Mutating an antibody against a bacterial UbiD family decarboxylase

Let us begin with a phenylalanine. It sits on a helix of our target, a bacterial UbiD family decarboxylase, directly after a glutamate, so that an oily ring and a negative charge lie side by side. We will follow an antibody Fv designed against this helix and the neighbouring strands and loops. Everything said here about structures and binding comes from computational prediction, with nothing measured.

Here is the target: MNYIEELKDVIRHLHGVEATHLESVPVTEKFRGKTIWDGVVEVFELKGHPQSNRMYAWAHETDDPQGKRQHVTVLHSHPVTSPQTAVRAAIIQEFRTLDTAEET

And here is the starting antibody: VH: QVQLVQSGAEVKKPGSSVKVSCKASGYDFELYYINWVRQAPGQGLEYLGIIAPIFDTTNYNEKFKGRVTITADKSTSTAYMELSSLRSEDTAVYYCAREPISLFNIKDNDYVWGQGTMVTVSS VL: DVVMTQSPLSLPVTLGQPASISCRSSQSLVDINGYQHLYWFQQRPGQSPRRLIYQGSDRDSGVPDRFSGSGSGTDFTLKISRVEAEDVGVYYCMQTFVHPRTFGQGTKLEIK

This is the structural model for those sequences.
């Protein structure tokens, strides 16, 4: 299964919608001069999603001999308006969950 | 050949502090979490906290907040865990563990443990 | 904190037979992308733990295919299709969905 078809299947299974691939956009995100994300974001048009008609998706490859990938999907919904802001939002979400768990 | 090598065993008195080091090699230290976990003799694993060296941010298990401090020295690729006001129930093997930051686009997804550091608290 | 409950706590198994270990969380571990934030670790006697499974079902590099993970939201299972002598040890689940991360109590697997 090629990479784009794999992402469409992930979107279908996770979000229950059909996706059409629009474009591939290279993104580099840095923090204090260090590259923390560098890859290609795939942009999809969605049919049937109640909140948005666009989604950003990518997978990071691992050293797994079976070639398993970890997939990320980010909905085009303010403040996410571009491939760059989709990557940033995913990173910010991880950072916020680290900071916000100080109280239970 | 990713490795986490921890400092040697320690014997401490109640009320004192211990600082365990965790020297990382074979990977980009700033691109991974370091977790700290302990295991009392014959007991299960107990989570202490985490550091993201690139963001210099930490999160602690609330049970230990106020007594545990986790730090990292990026120049030496070494993480530290300090536990203060030691009691006998703090006797345990203390582990550091590297966890991939899954949202970073990094191929090496391995979860790697240090060899453990025995800390014995006795009077 | 998310409570992780393992069963059984002790699991004697005959060599070559299957084994099944359950882990239940006090809340869903599924993120908005549908990924299940659960790890399985194996700790052999006298050794540091080793991750076997991430995201509930994905095997780490070098983990034999007789190990499999499955799960749905709050209920997770680690299966060993044919237990070998080297599988003796304690198995832990750990959730990675919220901070702090939390472990189950452990399941001690022994050969009868």
């Amino acid at each position: 299964m090629n990479y784009i078809e794999e992402l469409k299947d992930v979107i279908r299974h996770l979000h229950g919608v059909e996706a059409t691939h629009l474009e591939s956009v290279p993104v580099t995100e840095k923090f204090r001069g260090k590259t923390i994300w560098d890859g290609v974001v795939e942009v999809f048009e969605l049919k049937g999603h109640p909140q948005s008609n666009r989604m950003y998706a990518w997978a990071h490859e691992t050293d797994d001999p079976q070639g398993k990938r970890q997939h990320v999907t980010v909905l085009h919904s303010h403040p996410v308006t571009s491939p760059q802001t989709a990557v940033r939002a995913a990173i910010i979400q991880e950072f916020r969950t680290l900071d916000t768990a100080e109280e239970t | 050949q990713v490795q986490l090598v921890q400092s040697g065993a320690e014997v401490k008195k109640p009320g004192s502090s211990v600082k365990v080091s965790c020297k990382a090699s074979g990977y980009d230290f700033e691109l991974y979490y370091i977790n700290w976990v302990r295991q009392a003799p014959g007991q299960g694993l107990e989570y202490l906290g985490i550091i993201a060296p690139i963001f210099d941010t930490t999160n602690y298990n609330e049970k230990f907040k106020g007594r545990v401090t986790i730090t990292a020295d990026k120049s030496t690729s070494t993480a530290y865990m300090e536990l203060s006001s030691l009691r006998s129930e703090d006797t345990a093997v203390y582990y550091c563990a590297r966890e991939p930051i899954s949202l970073f686009n990094i191929k090496d997804n391995d979860y790697v443990w240090g060899q453990g550091t025995m800390v014995t608290v006795s009077s | 904190d998310v409570v992780m409950t393992q069963s059984p706590l002790s699991l004697p198994v005959t060599l070559g037979q299957p084994a099944s270990i359950s882990c239940r969380s006090s809340q869903s571990l599924v993120d908005i992308n549908g990924y299940q934030h659960l790890y399985w670790f194996q700790q052999r006697p006298g050794q540091s733990p080793r991750r076997l499974i991430y995201q509930g079902s994905d095997r780490d590099s070098g983990v034999p295919d007789r190990f499999s993970g499955s799960g749905s939201g709050t209920d997770f299972t680690l299966k060993i299709s044919r237990v070998e002598a080297e599988d003796v040890g304690v198995y832990y689940c750990m959730q990675t969905f919220v901070h702090p991360r939390t472990f189950g109590q452990g399941t001690k697997l022994e050969i009868k």

Heavy and light chain residues carry the prefixes H: and L:, and target residues have none. Numbering is sequential along each chain, without an antibody scheme.

At the start, H:F55 lies against our phenylalanine, F95, and against F31, while H:Y33 hydrogen bonds to the glutamate, E94. The third heavy chain loop stretches from that helix to D63, and L:N33 holds a strand at T73. Each step mutates the incumbent, the best design so far, and is judged against it.

Step one combines N to L at position H:59, F to M at position H:104 and G to F at position L:34. It is predicted to impair binding. In the incumbent, H:N59 hydrogen bonds to the L98 backbone, H:F104 rests on I36, and L:G34 grazes L14. The variant cannot be placed reliably on the target, so we have no new contacts to explain the loss.

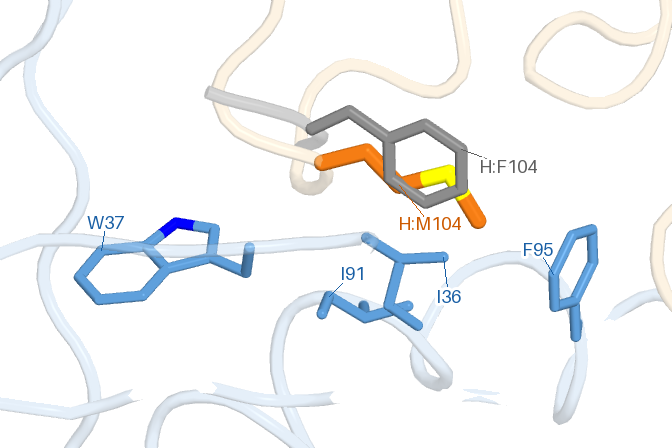
F to M at position H:104 is shown near I36, W37, I91 and F95, with the old side chain gray, the new one orange and target residues blue. Each close-up shows one of several predicted models, with close polar atoms joined by dashes; some don't hold up in repeat predictions, and the text doesn't count them.

Step two, L to A at position H:103 in the third heavy chain loop, is predicted to boost binding greatly. The leucine touches A90 and E94 and makes a backbone hydrogen bond to W37. Alanine gives up that bond and settles against I91 and E94, while its neighbour H:F104 also reaches I91. A smaller side chain probably lets the loop fit the helix more closely. This becomes the incumbent.

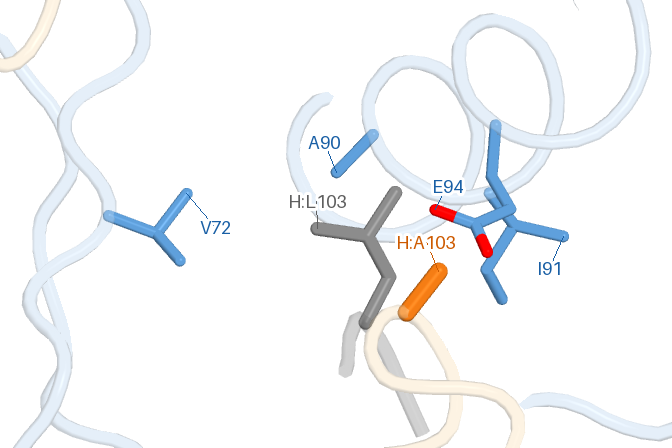
L to A at position H:103 appears with V72, A90, I91 and E94.

Step three makes F to L at position H:55, in the second heavy chain loop, and predicted binding is about the same. Leucine touches both F31 and F95, as the ring does, suggesting that a nonaromatic hydrophobic side chain suffices. The incumbent keeps its phenylalanine.

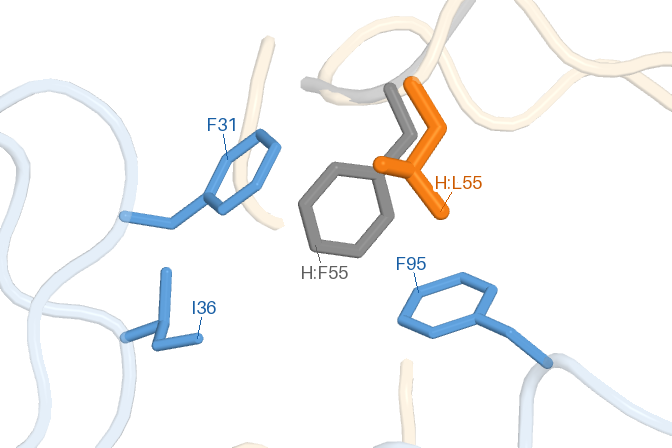
F to L at position H:55 is drawn beside F31, I36 and F95.

Step four brings E to Q at position H:99, N to Q at position H:105 and K to P at position H:107. The result is far inferior by the score. H:Q99 gains a hydrogen bond to D99, but H:Q105 keeps only W37 and loses H60, and the backbone hydrogen bond between H:107 and D63 disappears. Proline lacks an amide hydrogen and restricts the loop, which may matter, though we cannot separate the three mutations. None is kept.

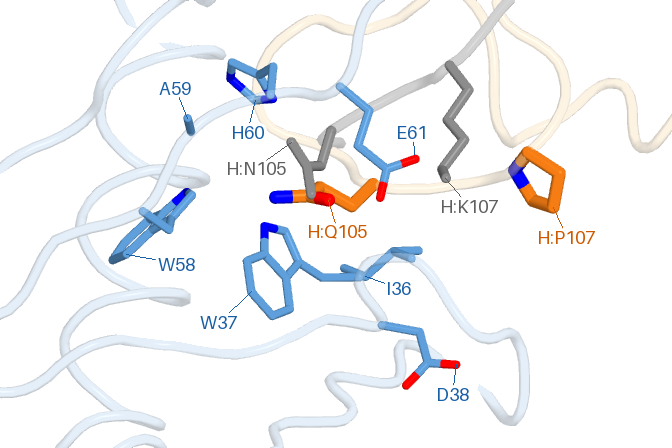
N to Q at position H:105 and K to P at position H:107 are shown with W37, D38, H60 and E61.

Step five joins S to R at position H:102, D to K at position H:110 and R to T at position L:59. Together they are predicted to improve binding. H:R102 brushes H60 and E94 as the serine does, and now Q70 too. H:K110 forms a salt bridge with D63, where the aspartate has no stable partner. L:T59 trades a hydrogen bond to Q66 for a faint contact with D64. Positive charge on the heavy chain loop plausibly suits this acidic surface, but no single mutation can take the credit. All three go forward.

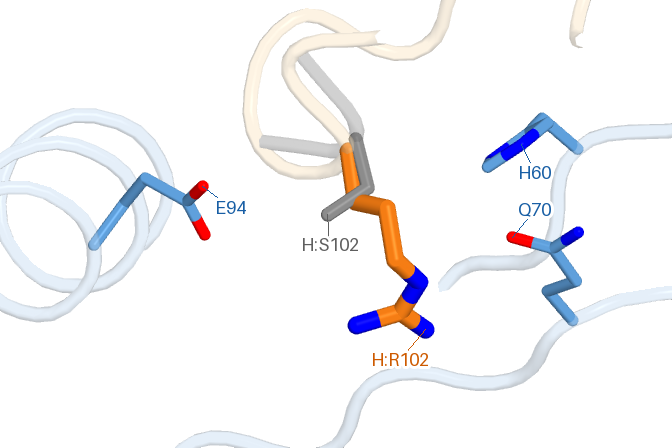
S to R at position H:102 appears with H60, Q70 and E94.

Step six, K to R at position H:110, comes out about level by the score. Arginine keeps the charge but makes no lasting contact with D63, so that particular salt bridge seems dispensable. The lysine stays.

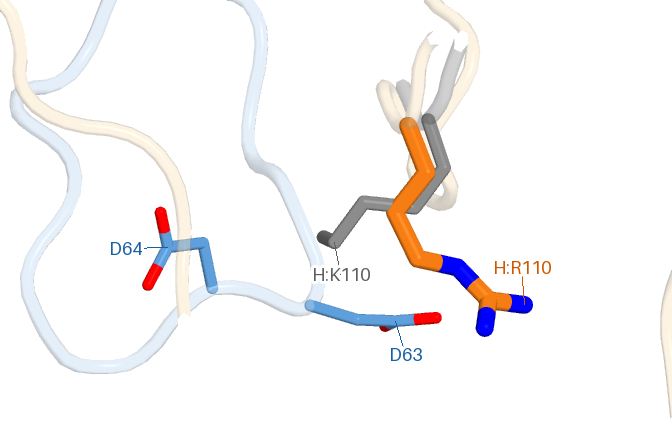
K to R at position H:110 is drawn near D63 and D64.

Step seven makes F to V at position H:104, N to V at position L:33 and H to W at position L:99. This is predicted to diminish binding sharply. H:V104 keeps I36 but no longer reaches I91 or F95. L:V33 touches T73 without the asparagine's hydrogen bonds, and L:W99 moves from T97 and L98 to T100. The whole antibody shifts, and any of these changes could contribute. The incumbent stands.

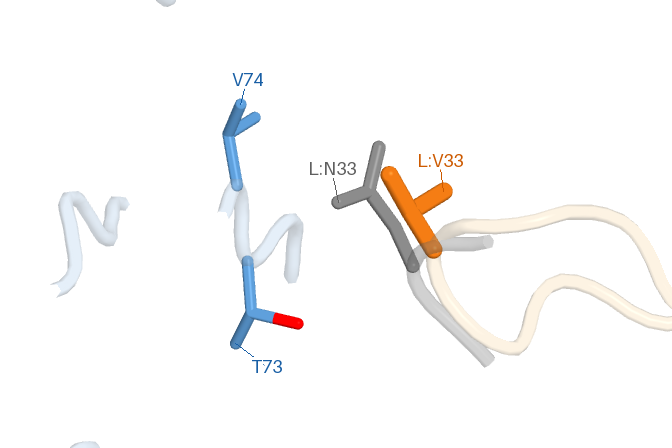
N to V at position L:33 is shown with T73 and V74, with the old antibody overlaid on the new pose.

Step eight, Y to H at position H:33 in the first heavy chain loop, is inferior by the score. Tyrosine lies against E94 and F95 and hydrogen bonds to the glutamate, whereas histidine retains only F95. The shorter side chain probably cannot serve both neighbours, and we keep tyrosine.

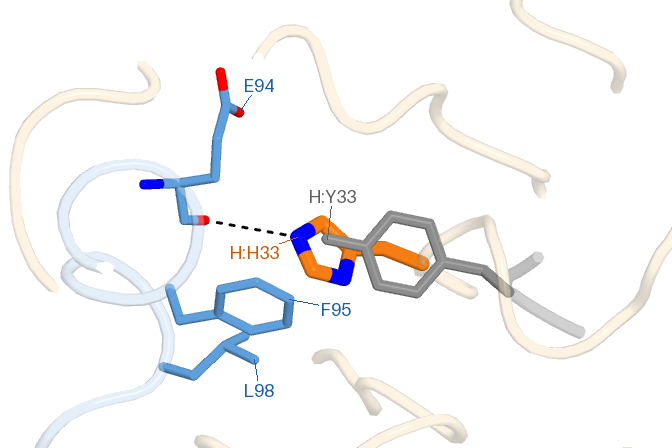
Y to H at position H:33 appears beside E94, F95 and L98.

In step nine, F to W at position H:104 is predicted to impair binding severely. Tryptophan touches the same I36, I91 and F95, so the contacts do not explain the drop. Perhaps the larger ring fits awkwardly between strand and helix. Phenylalanine remains.

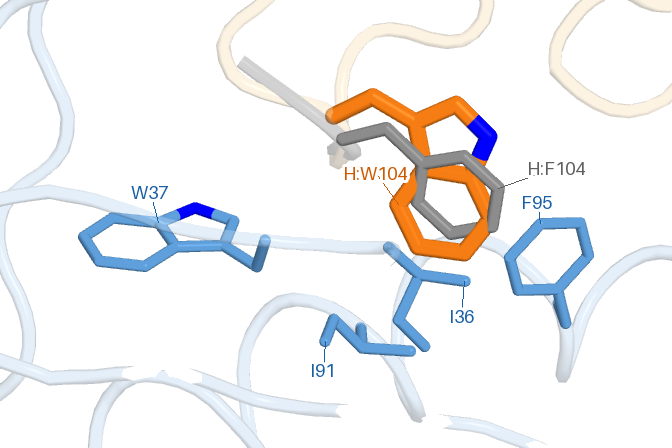
F to W at position H:104 is drawn among I36, W37, I91 and F95.

Step ten, I to A at position H:101, is predicted to diminish binding. Isoleucine leans on E94 and F95, while alanine only skims E94. The antibody shifts, and L:N33 loses a hydrogen bond to T73. The bulk of isoleucine seems to help seat the loop, and the incumbent retains it.

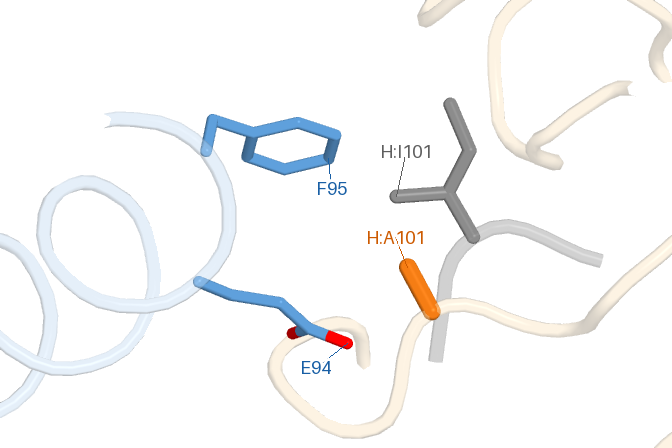
I to A at position H:101 is shown with E94 and F95.

Step eleven makes F to L at position H:104, which is inferior by the score. Leucine holds I36 and I91 but loses F95. Taken with the tryptophan result, this suggests a hydrophobic patch that is particular about size and shape. We stay with phenylalanine.

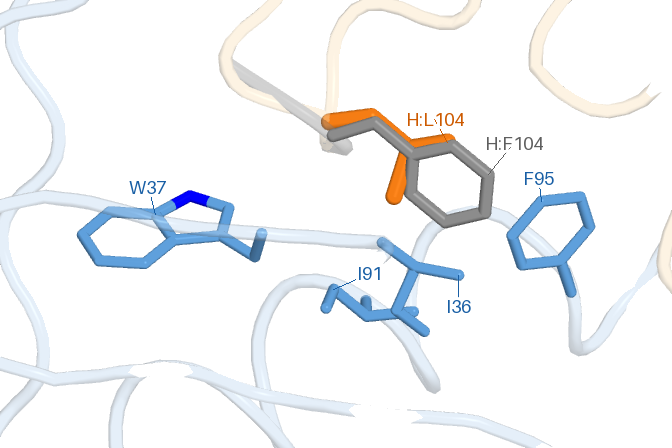
F to L at position H:104 appears among I36, W37, I91 and F95.

Step twelve, Y to T at position L:35 in the first light chain loop, leaves predicted binding essentially unchanged. Tyrosine rests on Q70, and threonine finds no regular partner. Either that contact matters little, or new ones elsewhere, including a salt bridge from H:R102 to E94, make up for it. The mutation is not kept.

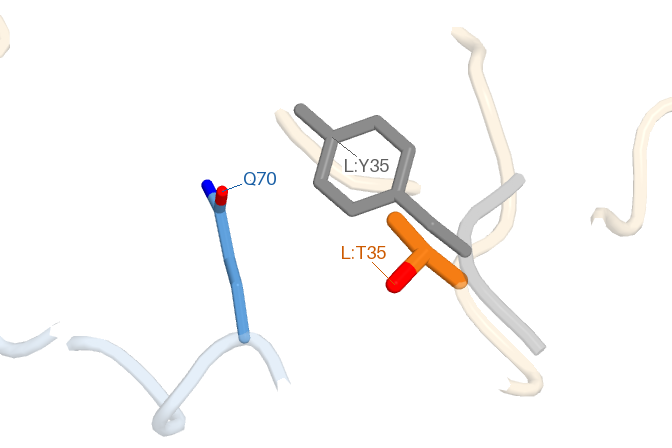
Y to T at position L:35 is drawn beside Q70.

Step thirteen, T to K at position H:57 in the second heavy chain loop, is predicted to improve binding. Threonine hardly reaches F95 and L98. Lysine lies along both and forms a salt bridge with D99. Its two parts seem to match the surface, with a long hydrocarbon stem for the hydrophobic residues and a charged tip for the acid beyond. This is the new incumbent.

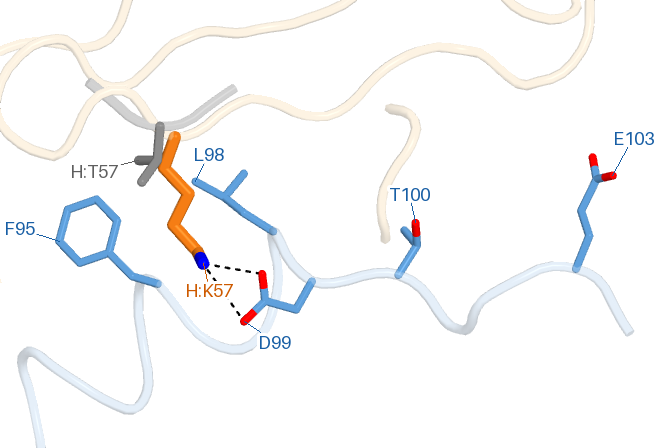
T to K at position H:57 is shown with F95, L98, D99, T100 and E103.

In step fourteen, I to R at position H:101 is far inferior by the score. Arginine gains a salt bridge with E94 but gives up F95, and H:K57 loses contact with L98. Both alanine and arginine abandon F95, so hydrophobic packing here appears to be worth more than an ion pair. Isoleucine stays.

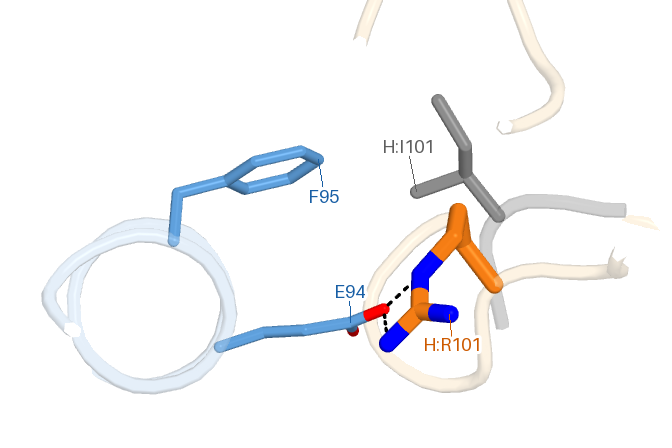
I to R at position H:101 appears next to E94 and F95.

Step fifteen, A to S at position H:103, makes no clear difference to predicted binding. Serine preserves the contacts with I91 and E94 and adds hydrogen bonds to E94, while H:I101 loses touch with that glutamate. Small size, it seems, counts for more here than polarity. Alanine is retained.

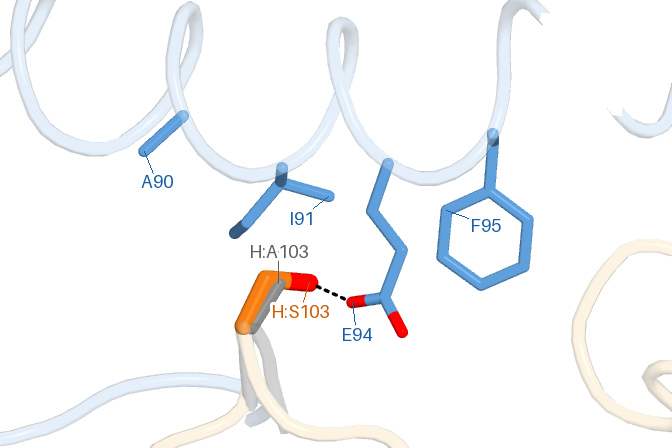
A to S at position H:103 is drawn with A90, I91, E94 and F95.

The best design overall is therefore the incumbent from step thirteen, carrying H:K57, H:R102, H:A103, H:K110 and L:T59. It is far superior to the start by the score, and its interface is predicted with confidence.

Here is its sequence: VH: QVQLVQSGAEVKKPGSSVKVSCKASGYDFELYYINWVRQAPGQGLEYLGIIAPIFDKTNYNEKFKGRVTITADKSTSTAYMELSSLRSEDTAVYYCAREPIRAFNIKDNKYVWGQGTMVTVSS VL: DVVMTQSPLSLPVTLGQPASISCRSSQSLVDINGYQHLYWFQQRPGQSPRRLIYQGSDTDSGVPDRFSGSGSGTDFTLKISRVEAEDVGVYYCMQTFVHPRTFGQGTKLEIK

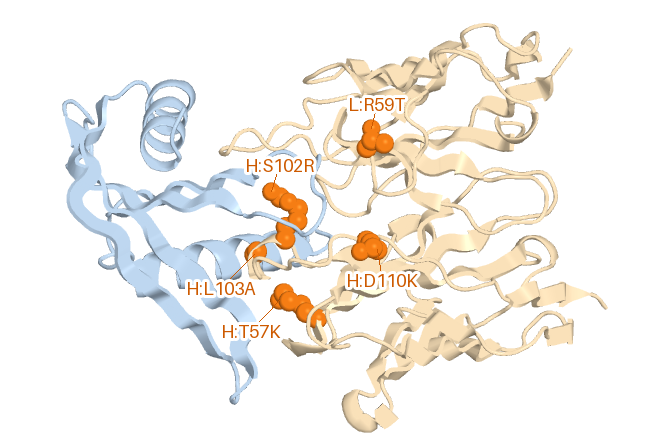
The whole final complex has the target in pale blue and the antibody in pale orange, with side chains that differ from the start as orange spheres.

So what does this target want? The predictions favor a close, mostly hydrophobic fit around I91, E94 and F95. That means phenylalanine at H:104, isoleucine at H:101, a small alanine or serine at H:103, and tyrosine at H:33 to touch F95 while hydrogen bonding to E94. Lysine at H:57 extends that fit across L98 to D99, and either phenylalanine or leucine serves at H:55.

Farther out, the predictions favor basic residues at H:102 and H:110 with threonine at L:59, though the evidence covers only the group, and L:35 tolerates threonine. The hydrogen bonds from L:N33 to T73 and from H:K107 to D63 look worth preserving, but neither residue is mutated alone. What the predictions discourage is leucine's bulk at H:103, tryptophan or leucine at H:104, histidine at H:33, and giving up the contact between H:101 and F95, even for a salt bridge.